Scientist: The target is the BRCT domain of human DNA nucleotidylexotransferase: PQDIKFQDLVVFILEKKMGTTRRAFLMELARRKGFRVENELSDSVTHIVAENNSGSDVLEWLQAQKVQVSSQPELLDVSWLIECIRAGKPVEMTGKHQ

The starting binder is a nanobody, numbered sequentially: QVQLQESGGGLVQAGGSLRLSCTTSGRINDDYVISWFRQAPGEEREFVGAIFYSGSSTYYADSVKGRFTISRDNAKNTFYLQMNSLKTEDTAVYYCAANEDYYDVFRGERAYWGQGTQVTVSS

The two are predicted to dock like this:
Amino acid sequence: PQDIKFQDLVVFILEKKMGTTRRAFLMELARRKGFRVENELSDSVTHIVAENNSGSDVLEWLQAQKVQVSSQPELLDVSWLIECIRAGKPVEMTGKHQ
Amino acid sequence: QVQLQESGGGLVQAGGSLRLSCTTSGRINDDYVISWFRQAPGEEREFVGAIFYSGSSTYYADSVKGRFTISRDNAKNTFYLQMNSLKTEDTAVYYCAANEDYYDVFRGERAYWGQGTQVTVSS
Repeated sequence: PQDIKFQDLVVFILEKKMGTTRRAFLMELARRKGFRVENELSDSVTHIVAENNSGSDVLEWLQAQKVQVSSQPELLDVSWLIECIRAGKPVEMTGKHQ
Repeated sequence: QVQLQESGGGLVQAGGSLRLSCTTSGRINDDYVISWFRQAPGEEREFVGAIFYSGSSTYYADSVKGRFTISRDNAKNTFYLQMNSLKTEDTAVYYCAANEDYYDVFRGERAYWGQGTQVTVSS
């Protein structure tokens, strides 16, 4: 079984405009690197990762969901996750990831 | 440092089946992903599916889901693409590829490539 190395980071990957297969692959890859990746949006999510979505698109999608995410998760481009996977650890968020 | 060789291509009727093989050698390890791509004349190379070198998780493009299956034989360092219910639009040169899992597998980023094997599906 995969051990979670970064308990404080709870990642959710948005399927919209990414597609099911790429999402599933990235989830598996991140889990292999020790990240906690949720299948479903939940109030524990700290990071929402999206591809080909503007920040306002992600906010609109989030507000339409039935689940309240009280932590105000970070909204990030997939490039942040890819850099994390490449580093094997969480990397600092910068403007290019947002 | 990683070598791949495809085999098993040929001519097959629509609705038929064909199994491709990808034999791997060289410095390949648990950080690699083995994938299949295809390229029809005049088109860009297209992702077909992938399997992690370590494990059994498989991933497929929507166009082939339910018809194609990737598997492996570790004793022979060989990965297979089983193609069922073949359609004429599956006609292409099929390539296997290997790249480290932290590159963009879906784009074949920094992948090692085989030479390709032709699959022709006739109506």

Where does it sit?

Colleague: On helices where the target's hydrophobic Phe25, Leu29, Ile82 and Ile85 lie among basic Arg22, Arg32, Lys33 and Arg86. All structures and binding outcomes here are computed predictions, not laboratory measurements.

Scientist: The binder's Asp101, in CDR3, touches the target's Leu29 and salt-bridges Lys33, while Phe106 rests against Thr21, Arg22 and Phe25. Do D101Q and F106Y improve recognition?

Colleague: No, predicted recognition worsens. Gln101 loses the salt bridge and Tyr106 leaves Phe25. Either the missing charge or the lost aromatic packing could be responsible.

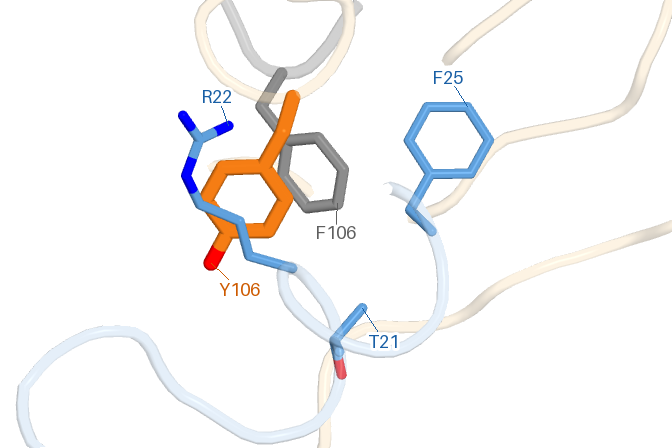
F106Y beside Thr21, Arg22 and Phe25, with the old side chain gray, the new orange and target residues blue. These views use one predicted model apiece and draw its polar contacts as dashes; the text follows the consensus of the predictions, so the two can differ.

Scientist: The binder's Tyr102 lies against Ile85 and Arg86; Ala111 has no steady contact. Does the D101S, Y102D, A111F variant lose affinity?

Colleague: Yes, predicted affinity falls. Asp102 takes over the Lys33 bridge, Ser101 only grazes the target, and Phe111 stays uninvolved. Relocating the charge apparently cannot offset the lost packing.

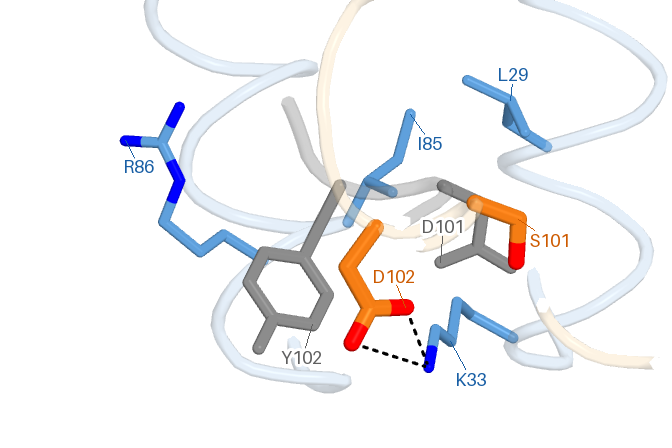
Y102D and D101S beside target Leu29, Lys33, Ile85 and Arg86.

Scientist: In CDR2, Tyr59 covers Ala24, Phe25 and Glu28; the binder's Arg110 lacks a steady partner. Evaluate Y59L with R110Y.

Colleague: Predicted affinity probably decreases. Leu59 shifts to Thr21, Arg22 and Phe25, and neighbouring Tyr60 loses its backbone hydrogen bond to Thr21. A ring may span this patch better.

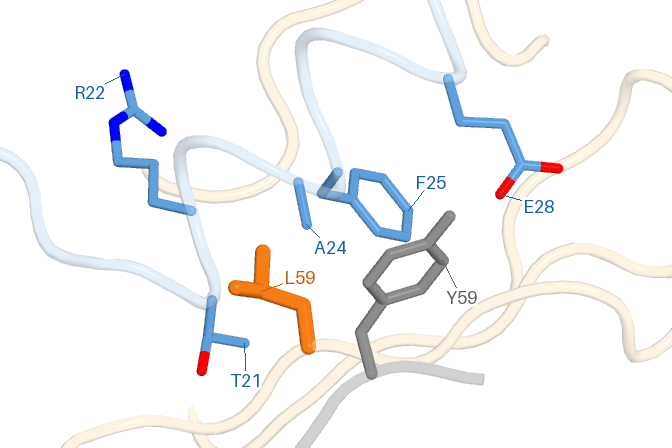
Y59L beside target Thr21, Arg22, Ala24, Phe25 and Glu28.

Scientist: The binder's Tyr103 just brushes Arg86. Is binding diminished with Y103W and A111L?

Colleague: No, predicted binding is enhanced, making this the current lead. Trp103 lies against Arg86, plausibly because a broad ring suits arginine's flat, charged group. Leu111 makes no steady contact, but could contribute indirectly.

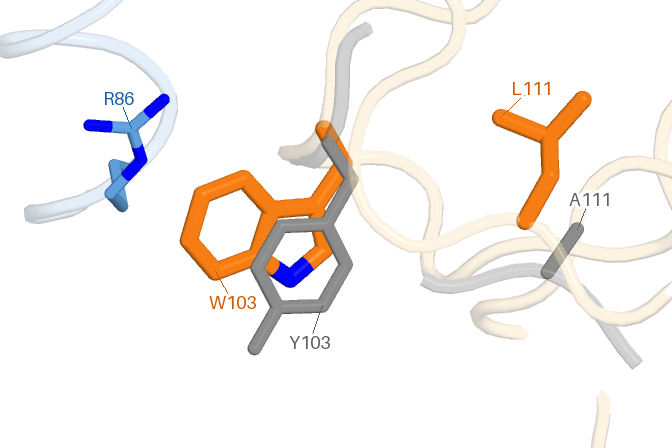
Y103W and A111L with target Arg86.

Scientist: Do D101F and F106N, replacing partners of the target's Lys33 and Phe25, improve recognition?

Colleague: No, predicted recognition worsens greatly, and the binder cannot be placed reliably. Removing both a salt bridge and aromatic packing may cost too much.

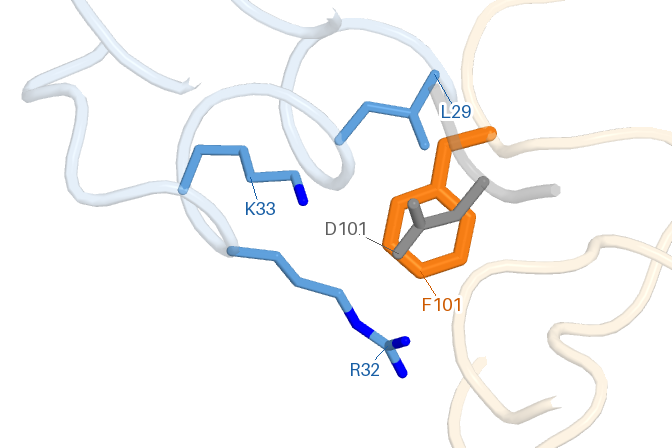
D101F beside target Leu29, Arg32 and Lys33.

Scientist: The binder's Phe52 contacts Phe25, Glu28, Leu29 and Arg32, and Trp103 meets Arg86. Does the F52Q, W103G variant lose affinity?

Colleague: Yes, a large loss is predicted, with no dependable arrangement. Two rings disappear, presumably taking considerable packing with them.

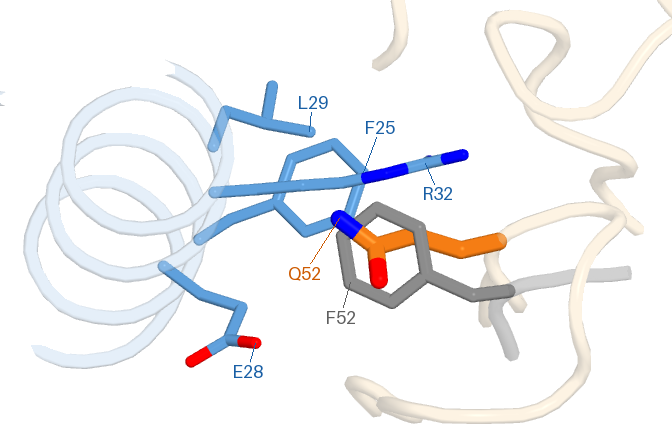
F52Q beside target Phe25, Glu28, Leu29 and Arg32.

Scientist: Evaluate D101E, Y102T and W103Y, along the stretch touching the target's Leu29, Lys33, Ile85 and Arg86.

Colleague: Predicted affinity increases greatly; this becomes the current lead, retaining Leu111. Glu101 bridges both Arg32 and Lys33. Thr102 nestles against Ile82, Ile85 and Arg86, hydrogen-bonding the last, while Tyr103 again only brushes it. The binder's Asp31 also gains Lys33, and Ser57 gains Glu28. Glutamate's reach and threonine's compact shape may suit this surface, though their contributions cannot be separated.

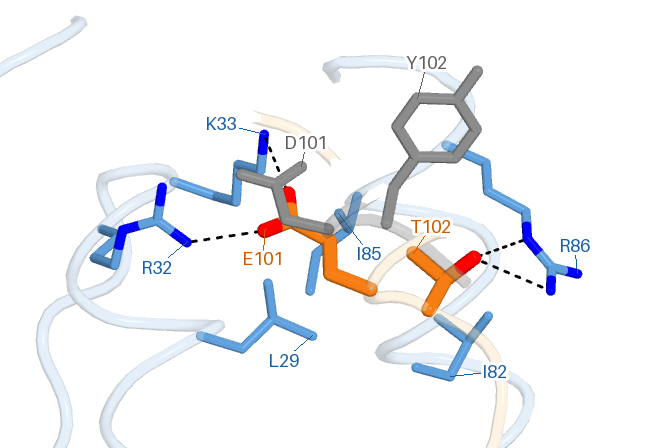
Y102T and D101E beside target Leu29, Arg32, Lys33, Ile82, Ile85 and Arg86.

Scientist: The binder's Ser56 grazes Glu28, and Asp104 bridges Arg22 but sits near the target's Glu51. Is binding diminished with S56G and D104N?

Colleague: No, predicted binding is about the same, so the current lead stays. Gly56 makes no steady contact, and Asn104 still touches Arg22. Relief from Glu51's repulsion may balance the lost bridge.

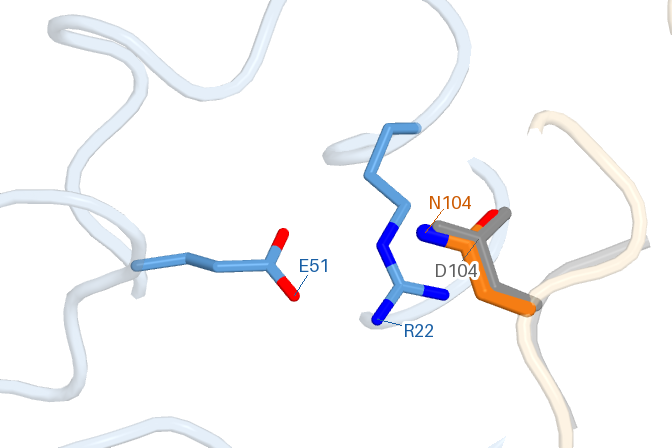
D104N beside target Arg22 and Glu51.

Scientist: In CDR1, Val33 touches Phe25. Do V33I and S56G improve recognition?

Colleague: No, predicted recognition worsens sharply. Ile33 still meets Phe25, while the binder's Ser57, Thr102 and Asp104 lose some packing. Contacts at the changed positions don't explain so large a drop.

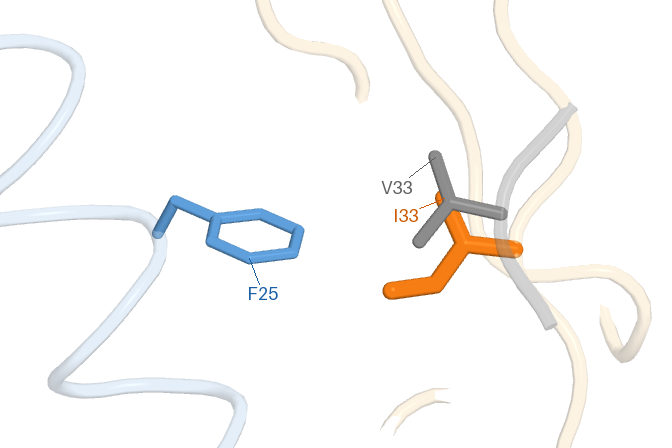
V33I beside target Phe25.

Scientist: The binder's Ser57 hydrogen-bonds Glu28, Glu101 bridges Arg32 and Lys33, and Thr102 meets Ile82, Ile85 and Arg86. Does the S57K, E101M, T102Y variant lose affinity?

Colleague: Yes, predicted affinity falls steeply. Lys57 bridges Glu28, but Met101 cannot form salt bridges, Tyr102 leaves both isoleucines, and the binder's Asp31 loses Lys33. Those losses likely outweigh the gain.

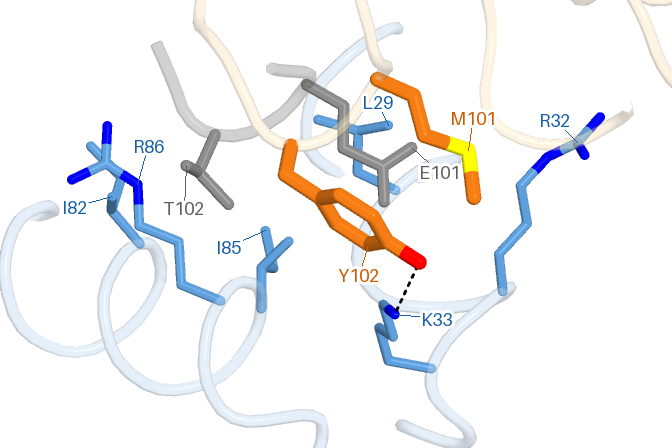
T102Y and E101M beside target Leu29, Arg32, Lys33, Ile82, Ile85 and Arg86.

Scientist: Evaluate T102W, D104W and V105Q, where the old residues respectively hydrogen-bond Arg86, bridge Arg22 and skim Phe25.

Colleague: Predicted affinity decreases greatly, leaving no trustworthy placement. Two tryptophans may crowd the loop against the helices.

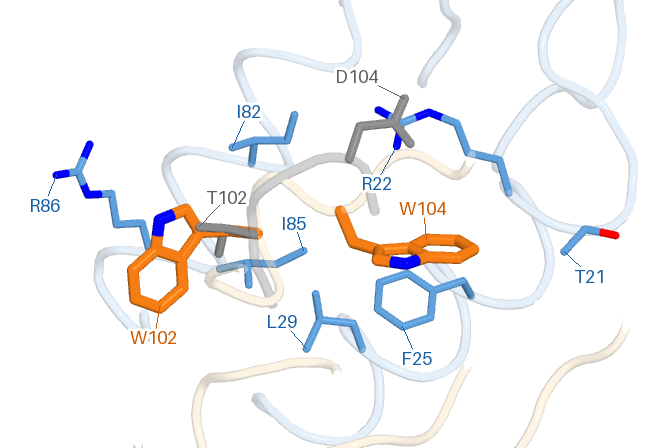
T102W and D104W beside target Arg22, Phe25, Ile82, Ile85 and Arg86.

Scientist: The binder's Asn29 has no steady contact, while Asp104 pairs with Arg22. Is binding diminished with N29S and D104N?

Colleague: No, predicted binding is essentially unchanged, and the current lead stays. Ser29 remains uninvolved and Asn104 rests on Arg22, again suggesting that this salt bridge is dispensable.

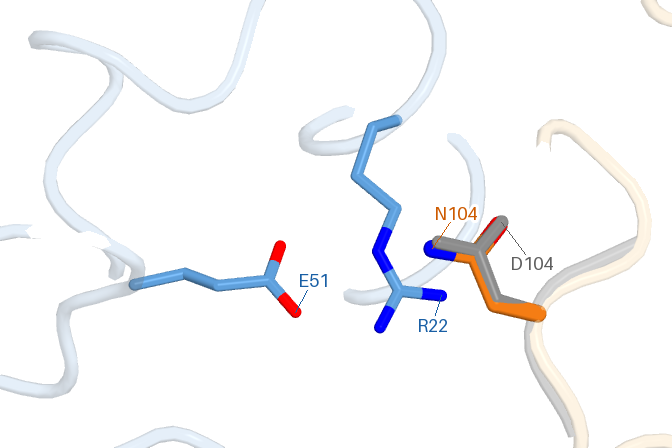
D104N beside target Arg22 and Glu51.

Scientist: Do V33I and D104N together, at the contacts with target Phe25 and Arg22, improve recognition?

Colleague: Yes, predicted recognition improves slightly, making this the current lead. Both residues keep their packing, and the binder's Glu101 loses its Arg32 bridge, so the contacts don't explain the gain. Ile33's effect seems to depend on the accompanying change.

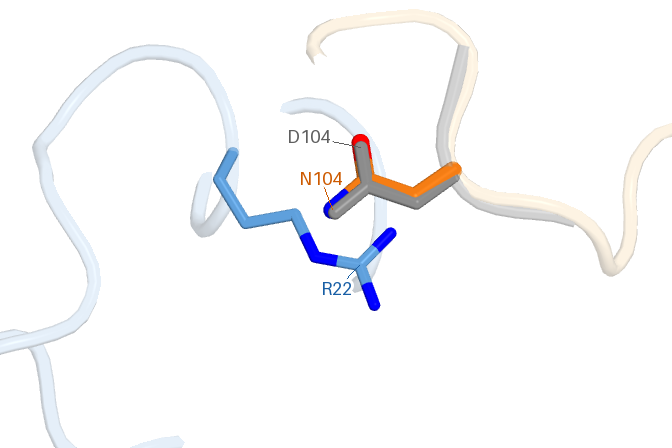
D104N beside target Arg22.

Scientist: The binder's Thr102 now touches Ile82 and Arg86, and Asn104 touches Arg22. Does the T102L, N104D variant lose affinity?

Colleague: Yes, a large loss is predicted, without a reliable pose. Leucine lacks the hydroxyl for bonding Arg86, but this variant also pairs the binder's Ile33 with Asp104, a combination present in an earlier steep drop.

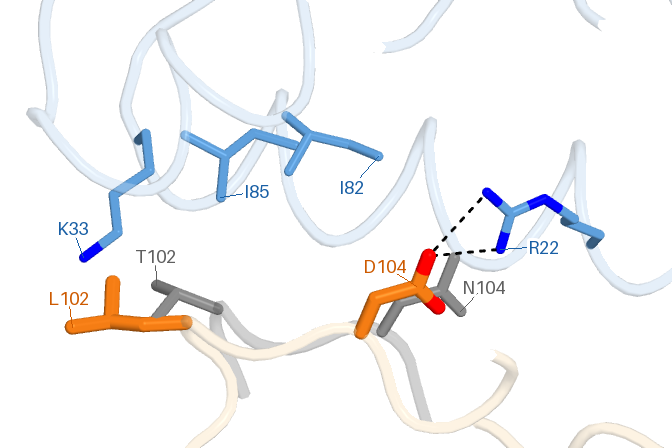
T102L and N104D beside target Arg22, Lys33, Ile82 and Ile85, with the old binder overlaid on the new pose.

Scientist: The binder's Ser56 skims Glu28 and Arg32, Tyr103 brushes Arg86, and Asn104 meets Arg22. Evaluate S56Q, Y103W and N104M.

Colleague: Predicted affinity decreases greatly, with no dependable contacts to explain it. Trp103 appeared in an earlier improvement, so the other changes or its new surroundings may be responsible.

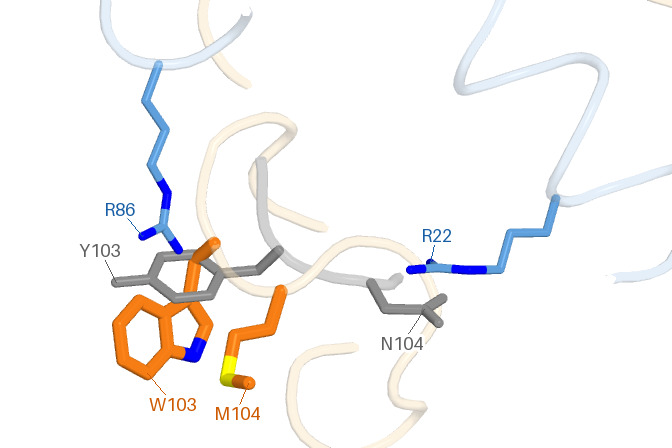
N104M and Y103W beside target Arg22 and Arg86.

Scientist: The binder's Glu101 holds Leu29 and Lys33, and Phe106 covers Thr21, Arg22 and Phe25. Is binding diminished with E101W and F106L?

Colleague: Yes, predicted binding is greatly diminished, and placement is uncertain. Losing the acid and the phenyl ring together is again a plausible cause.

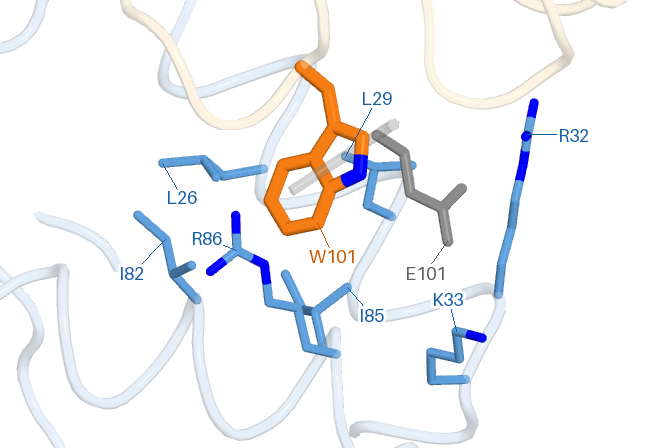
E101W beside target Leu29, Arg32, Lys33 and nearby residues.

Scientist: Which design is best overall?

Colleague: The one carrying V33I, D101E, Y102T, D104N and A111L, with a confidently modelled interface and far better predicted binding than the start: QVQLQESGGGLVQAGGSLRLSCTTSGRINDDYIISWFRQAPGEEREFVGAIFYSGSSTYYADSVKGRFTISRDNAKNTFYLQMNSLKTEDTAVYYCAANEETYNVFRGERLYWGQGTQVTVSS

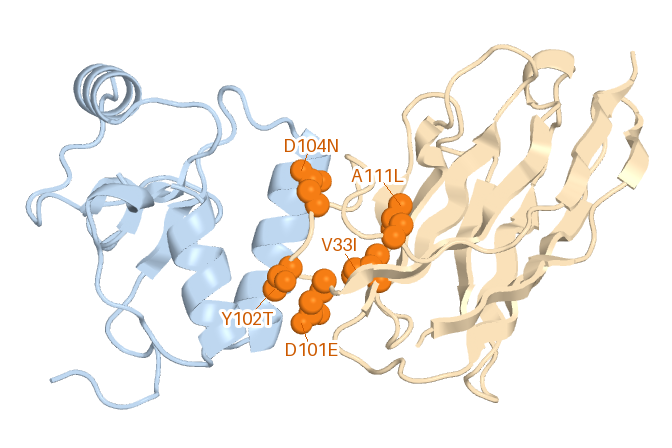
The final complex, with the target pale blue, the binder pale orange and side chains differing from the start as orange spheres.

Scientist: What does this target want from a binder?

Colleague: The predictions favor aromatic residues at binder positions 52, 59 and 106, plus a branched hydrophobic residue at 33, around the target's Phe25. They favor acids at 31 and 101 facing Lys33, and compact threonine at 102 against Ile82 and Arg86. Serines at 54 and 57 supply hydrogen bonds to Arg32 and Glu28, and neutral asparagine at 104 suffices beside Arg22.

Because the changes come in groups, individual roles remain inferences. Still, the predictions argue against removing the acid at 101, replacing the rings around Phe25, or putting bulky side chains at 102 and 104.